Student: A phenylalanine on a loop of the arthropod protein spaetzle 3 meets two helices of a 76-residue minibinder. What surrounds it?

The target is: MTSYPSFSQSWRGRRSANETVAPRAAGRRTKRDDPIPAPPTIDKNSEHRVDSCESRMEIMTPFWAENSAKEVRVIVNTKNFPQAIRVEICTRPTTSYCSGNCLCEQKYTWYRLLAYDPDNDCKGIFIDWFLYPSCCACRCKP

The starting binder is: GKKSKAEKLLEEQLKQAVEEGDVEAAEEILEFWSKILVRKYREELKKMSPEEAQEFIDKQLEFLIKLLKDLKKKQQ

Computed backbone of the complex, before any changes:
């Protein structure tokens, strides 16, 4: 791809550079400068190594999103029942550690989230599938 | 008409955003909800001018729009 994916159709991504939230998705985010929450009990010497690709990480609790079929859903996220997701978005196509025959490539993962269909109240609450950017990986041609 | 379960959730989320002072989240929720209302009242809105349609939608959300305006004032 000549640009990073337009996941922003259901979440703010590269397409929504002029918007703080994607046109088809919104949610609460942590600031970029906030510390990344560490998994419990992980104590690694990871600060001495750098990722080969540049990315930003956010934890968000989406209010609404489009599912895999581009259907709009209102996501359950309240004080009593938050459904947080971790997103990681490539910020550059190359770095000094990922260039030449290599490019930084956006990877995605699925989240199962409890949601409502705003266009069909009879469905009640249900689980749906949402595709979100998960990491940025350096991929090279062999 | 009657608020759907999705709309009741959006209202709760918007009120929480306002309570927390999160103008960006509140604005995003209101914008999304306006689009839901446009689909919900599609047949009624077809009979209106663009100006009348906007006023109708704003009326459905007027209390929440006022809450957001009040929040913006406090942050200025």
């Amino acid at each position: 791809m000549t640009s990073y994916p337009s996941f922003s159709q259901s979440w703010r991504g590269r397409r929504s550079a002029n918007e703080t939230v994607a046109p088809r998705a919104a949610g609460r985010r942590t600031k970029r400068d906030d510390p990344i929450p560490a998994p419990p009990t992980i104590d690694k010497n990871s600060e001495h190594r750098v990722d080969s690709c540049e990315s930003r990480m956010e934890i968000m609790t989406p209010f609404w999103a489009e599912n895999s079929a581009k259907e709009v859903r209102v996501i359950v996220n309240t004080k009593n029942f938050p459904q947080a997701i971790r997103v990681e978005i490539c910020t550059r196509p190359t770095t000094s550690y990922c260039s030449g025959n290599c490019l930084c490539e956006q990877k995605y993962t699925w989240y199962r989230l409890l949601a409502y269909d705003p266009d069909n109240d009879c469905k009640g609450i249900f689980i749906d599938w949402f595709l979100y950017p998960s990491c940025c990986a350096c991929r090279c041609k062999p | 008409g009657k608020k759907s379960k999705a709309e009741k959730l959006l209202e709760e989320q918007l009120k929480q955003a306002v309570e927390e002072g999160d103008v960006e989240a509140a604005e995003e929720i209101l914008e999304f909800w306006s689009k839901i209302l446009v689909r919900k009242y599609r047949e009624e809105l077809k009979k209106m001018s663009p100006e009348e349609a906007q006023e109708f939608i704003d009326k459905q959300l007027e209390f929440l729009i006022k809450l957001l305006k009040d929040l913006k004032k406090k942050q200025q």

Tutor: That is the target's F63. Nearby, its strands present W64, V72, V74 and Y116, with T78 and K79 on a loop and D121 in a helix. All structures and binding effects here come from evaluating computer models of the interface, not from measurement.

Student: The first round tries K35W in binder helix 2, where the lysine has no steady target contact. What happens?

Tutor: Predicted affinity falls. The tryptophan lies against target V21, A22, P23 and V72 and hydrogen-bonds to the V21 backbone. However, the binder shifts and its E19 loses a salt bridge to target K79, which may outweigh the new contacts.

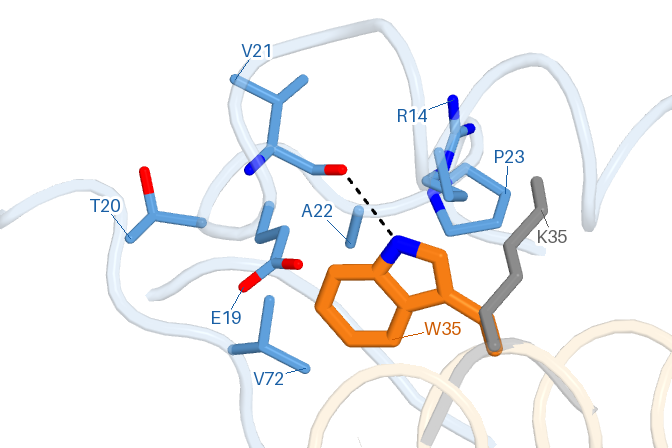
K35W near target V21, A22, P23 and V72, with the old side chain gray, the new one orange and target residues blue. Dashes in these pictures mark polar contacts in a single prediction; a bond that most other predictions lack is treated as absent in the text.

Student: Binder I29, also in helix 2, rests against target F63. What about I29W?

Tutor: It ranks far lower, and no reliable binding arrangement emerges. The indole may be too bulky for the space beside F63.

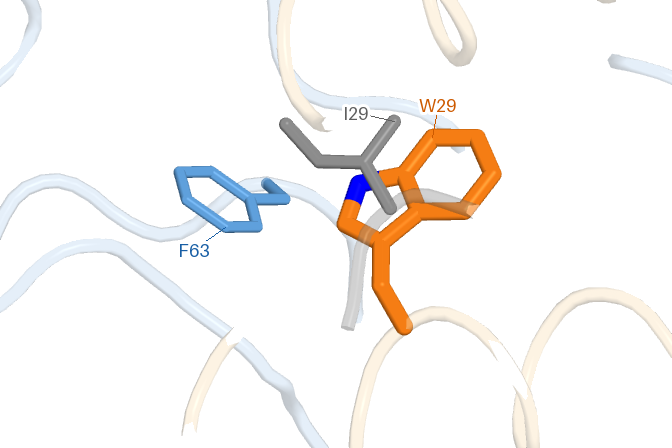
I29W beside target F63.

Student: In helix 1, binder Q16 touches target K79. How does Q16D fare?

Tutor: Predicted affinity rises, and D16 enters the working design. It still touches K79 and adds a hydrogen bond to that residue's backbone. A short carboxylate plausibly suits this spot, accepting the bond close to a positive side chain.

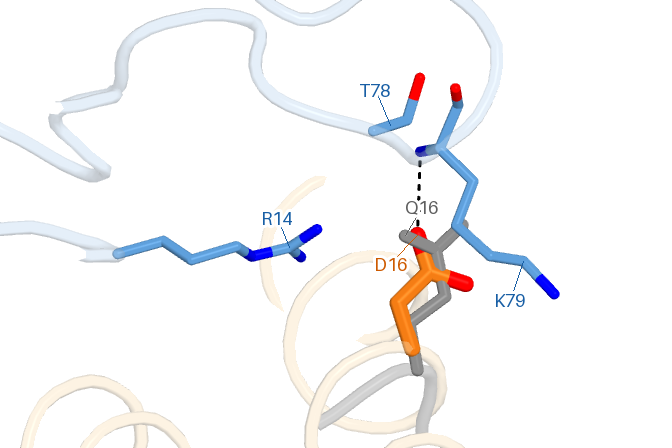
Q16D with target T78 and K79.

Student: Binder K5, in helix 1, contacts target Y116 and D121 and makes a backbone hydrogen bond with D121. And K5Y?

Tutor: That brings a large predicted loss, with no dependable placement of the binder. A rigid, neutral ring probably cannot replace a flexible, positive chain beside an aspartate.

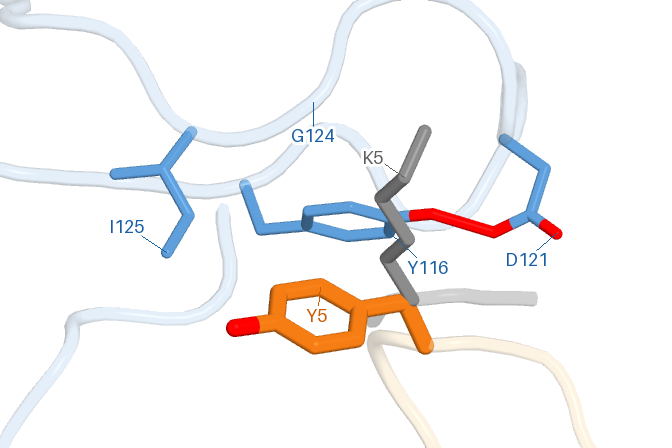
K5Y with target Y116, D121 and G124.

Student: Suppose the same lysine becomes arginine, K5R?

Tutor: It underperforms in silico. Arginine keeps both contacts and the hydrogen bond, so these don't explain the drop. Positive charge alone seems insufficient, and lysine's slimmer tip may fit better. K5 stays.

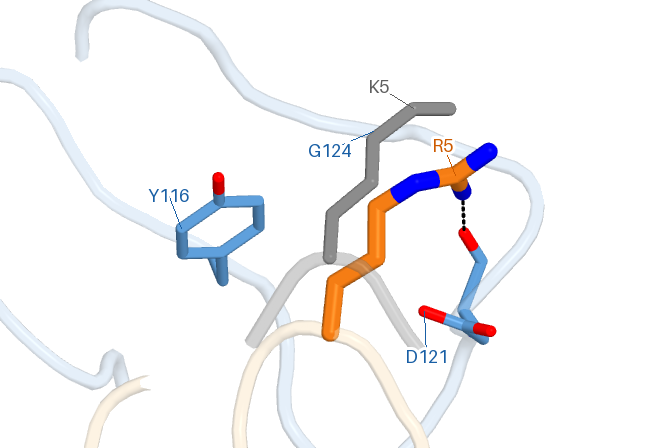
K5R with target Y116 and D121.

Student: Back to binder I29, against target F63. What does I29E do?

Tutor: Predicted affinity falls steeply, and the model cannot place the binder with confidence. Burying a charge against an aromatic face is likely costly. Taken with tryptophan, this suggests the position needs a hydrophobic side chain of moderate size.

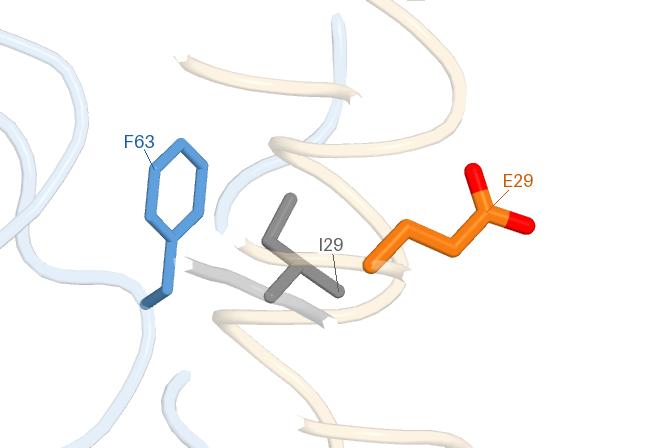
I29E beside target F63, with the variant overlaid on the earlier design's pose.

Student: Binder E12, in helix 1, leans on target T78. How about E12I?

Tutor: It outperforms the working design in silico and is carried forward with D16. Isoleucine touches the same T78. It probably suits the threonine's methyl group better, without the cost of partly shielding a charge from water.

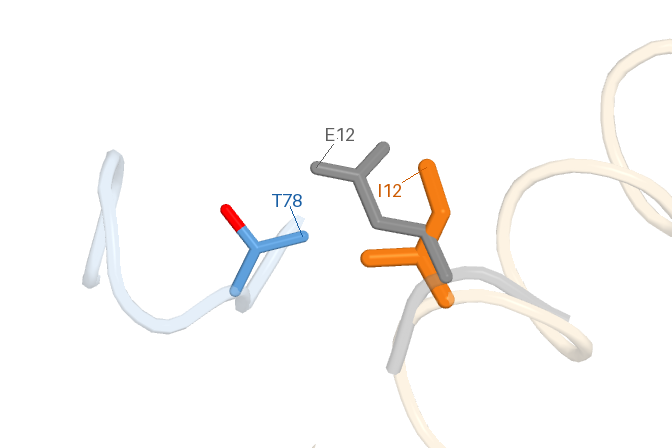
E12I against target T78.

Student: Binder S4, in the loop before helix 1, contacts target D121. What comes of S4T?

Tutor: The ranking is essentially unchanged, so serine stays. Threonine also touches D121, and its extra methyl apparently adds little.

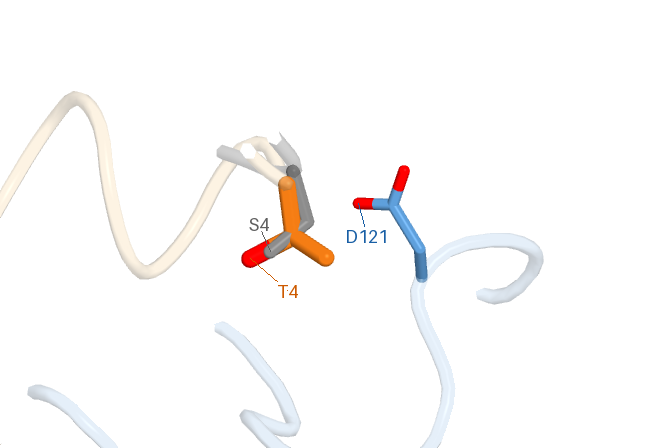
S4T beside target D121.

Student: Binder A25, in helix 2, only grazes target F63. What does A25S give?

Tutor: Predicted affinity holds about level, and the substitution is not kept. Serine sits more fully against F63 as the binder shifts, but a small polar group probably gains little from that ring.

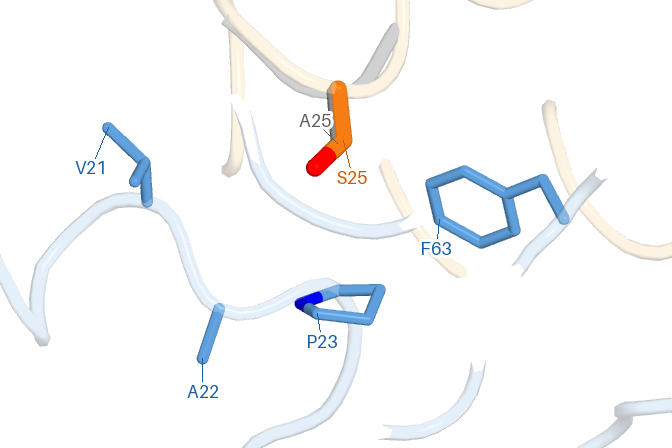
A25S near target F63, with the old binder overlaid on the new pose.

Student: Binder F32, in helix 2, nestles against target W64, V72 and V74. What about F32H?

Tutor: The predicted loss is large. Histidine retains W64 but loses both valines. Elsewhere, binder K5 trades a salt bridge with target D121 for a backbone hydrogen bond, and binder Q13 touches target N77 but loses its bond to the I75 backbone. The smaller, more polar ring likely covers this hydrophobic patch poorly.

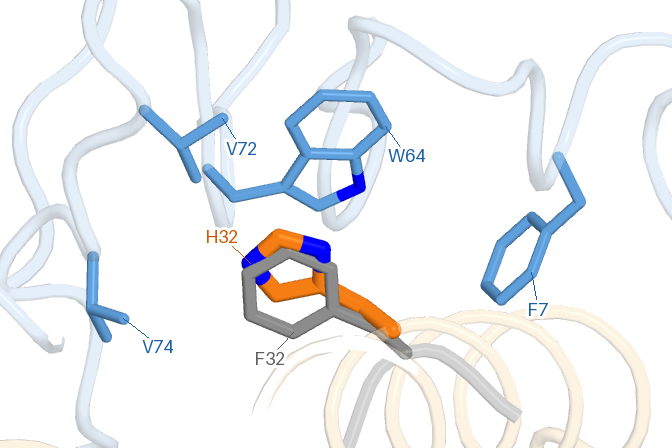
F32H with target W64, V72 and V74.

Student: Binder A17, in helix 1, makes no lasting target contact. And A17S?

Tutor: It ranks about the same, so alanine remains. The binder shifts and serine just brushes target F63, presumably too lightly to matter.

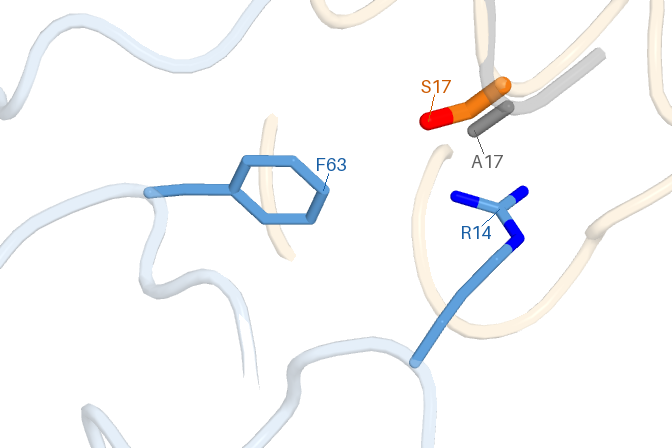
A17S near target R14 and F63.

Student: Binder K35 still has no steady partner. What if its charge is reversed with K35E?

Tutor: There is no appreciable predicted change, and lysine stays. The binder moves, and glutamate forms a salt bridge with target R24. Exposed ion pairs often yield little because water competes for both charges, which may apply here.

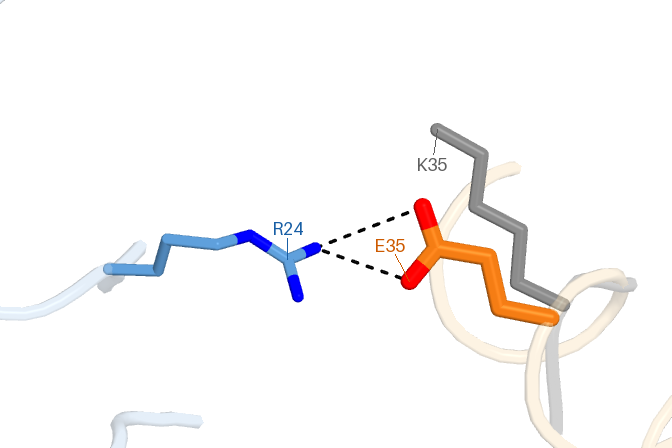
K35E with target R24, with the old binder overlaid on the new pose.

Student: Binder D16 touches target K79 and bonds to its backbone. How does D16S compare?

Tutor: It ranks lower, so aspartate remains. Serine loses the hydrogen bond and only skims target R28 and K79, while binder I12 loses contact with target T78. Since both glutamine and serine trail aspartate, the carboxylate and its bond seem to matter more than shortness alone.

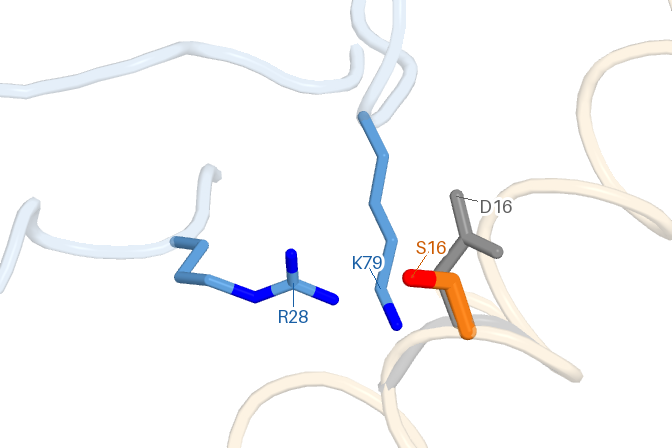
D16S with target R28 and K79, with the old binder overlaid on the new pose.

Student: Returning to binder A25, at the fringe of target F63, what does A25K do?

Tutor: It gives a predicted gain and joins the working design. Lysine itself only lightly touches target T61 and F63. The binder shifts, though: its F32 now reaches F63, and its Q13 rests against target N77 in place of bonding to that backbone. The benefit may come from this reseating, although lysine's own contacts don't explain it.

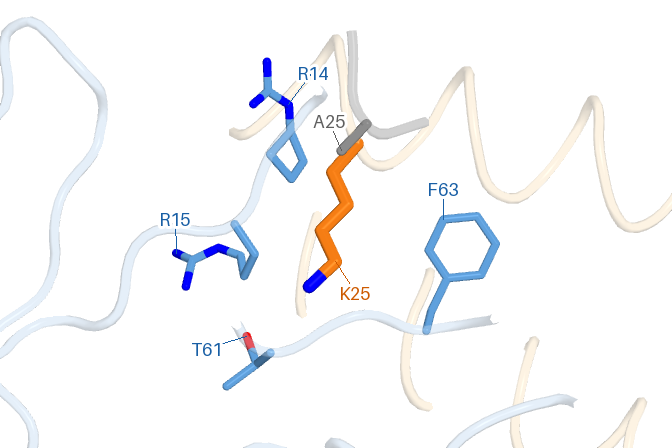
A25K with target T61 and F63.

Student: Binder L9, in helix 1, lies against target V74, V76 and Y116. What about L9V?

Tutor: Predicted affinity barely moves, and leucine is retained. Valine keeps V76 and Y116 but loses V74. New contacts may compensate: binder A6 reaches target Y116, binder R39 touches target Y4, and binder Q13 regains its bond to the target's N77 backbone.

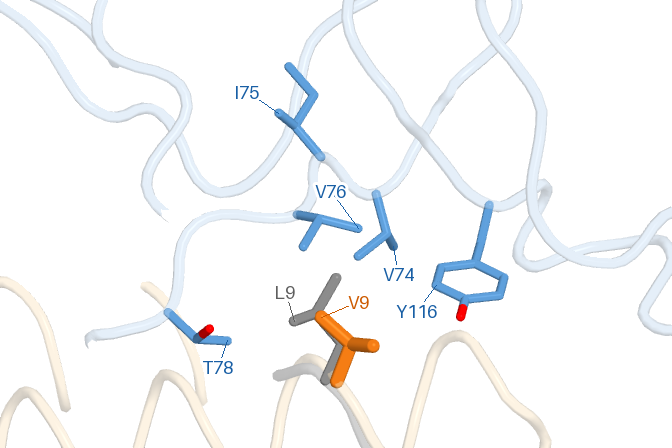
L9V with target V74, V76 and Y116.

Student: Binder E55, in helix 3, has no regular contact with the target. What follows from E55K?

Tutor: The two rank about equally, so glutamate stays. Although the pose shifts, lysine finds no steady partner either, as expected for a position away from the interface.

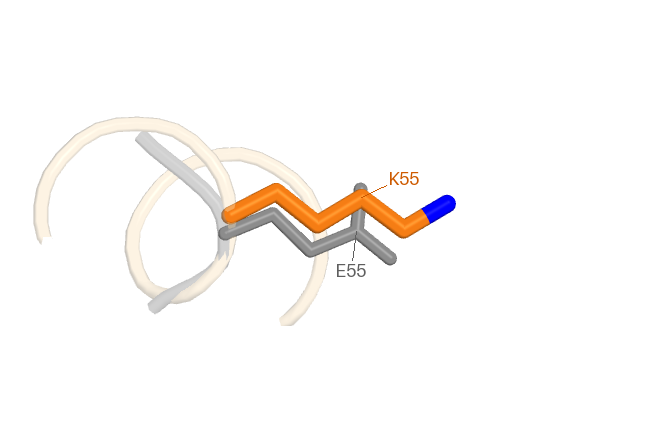
E55K, with the old binder overlaid on the new pose and no target residue close enough to draw.

Student: Which design comes out best overall?

Tutor: The one carrying E12I, Q16D and A25K. It ranks far higher than the start, and its interface is predicted with confidence.

Its sequence is: GKKSKAEKLLEIQLKDAVEEGDVEKAEEILEFWSKILVRKYREELKKMSPEEAQEFIDKQLEFLIKLLKDLKKKQQ

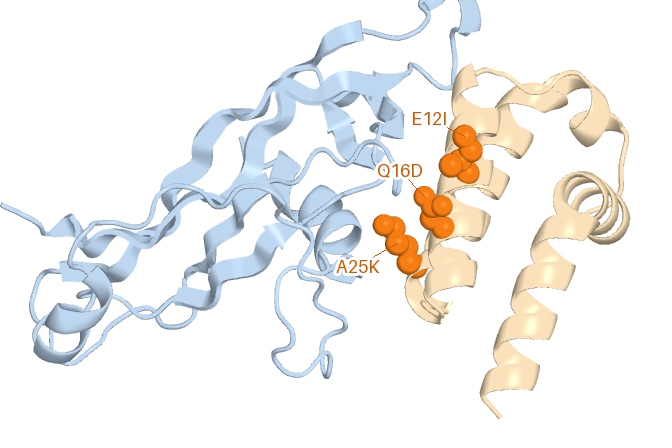
The whole final complex, with the target pale blue, the binder pale orange and side chains that differ from the start as orange spheres.

Student: So what does this target want from a binder?

Tutor: The predictions favor a well-fitted hydrophobic center. Binder I29 supplies a medium-sized aliphatic chain against target F63, and binder F32 a nonpolar ring across F63, W64, V72 and V74. Binder L9 covers target V74, V76 and Y116, with valine also tolerated. Binder A6, L10 and I36 extend this surface, though they are untested.

Around that center, the predictions favor lysine at binder position 5 for target Y116 and D121, isoleucine at 12 for T78, aspartate at 16 for the K79 backbone, and lysine at 25 near T61 and F63. Binder Q13 bonds to the target's I75 backbone, while binder E19 and R39 pair with target K79 and D119, but these too are never varied.

They disfavor great bulk or negative charge at binder position 29, histidine at 32, tyrosine or arginine at 5, serine at 16 and tryptophan at 35. An added contact is not enough in itself, and seems to help only when the rest of the interface stays well seated.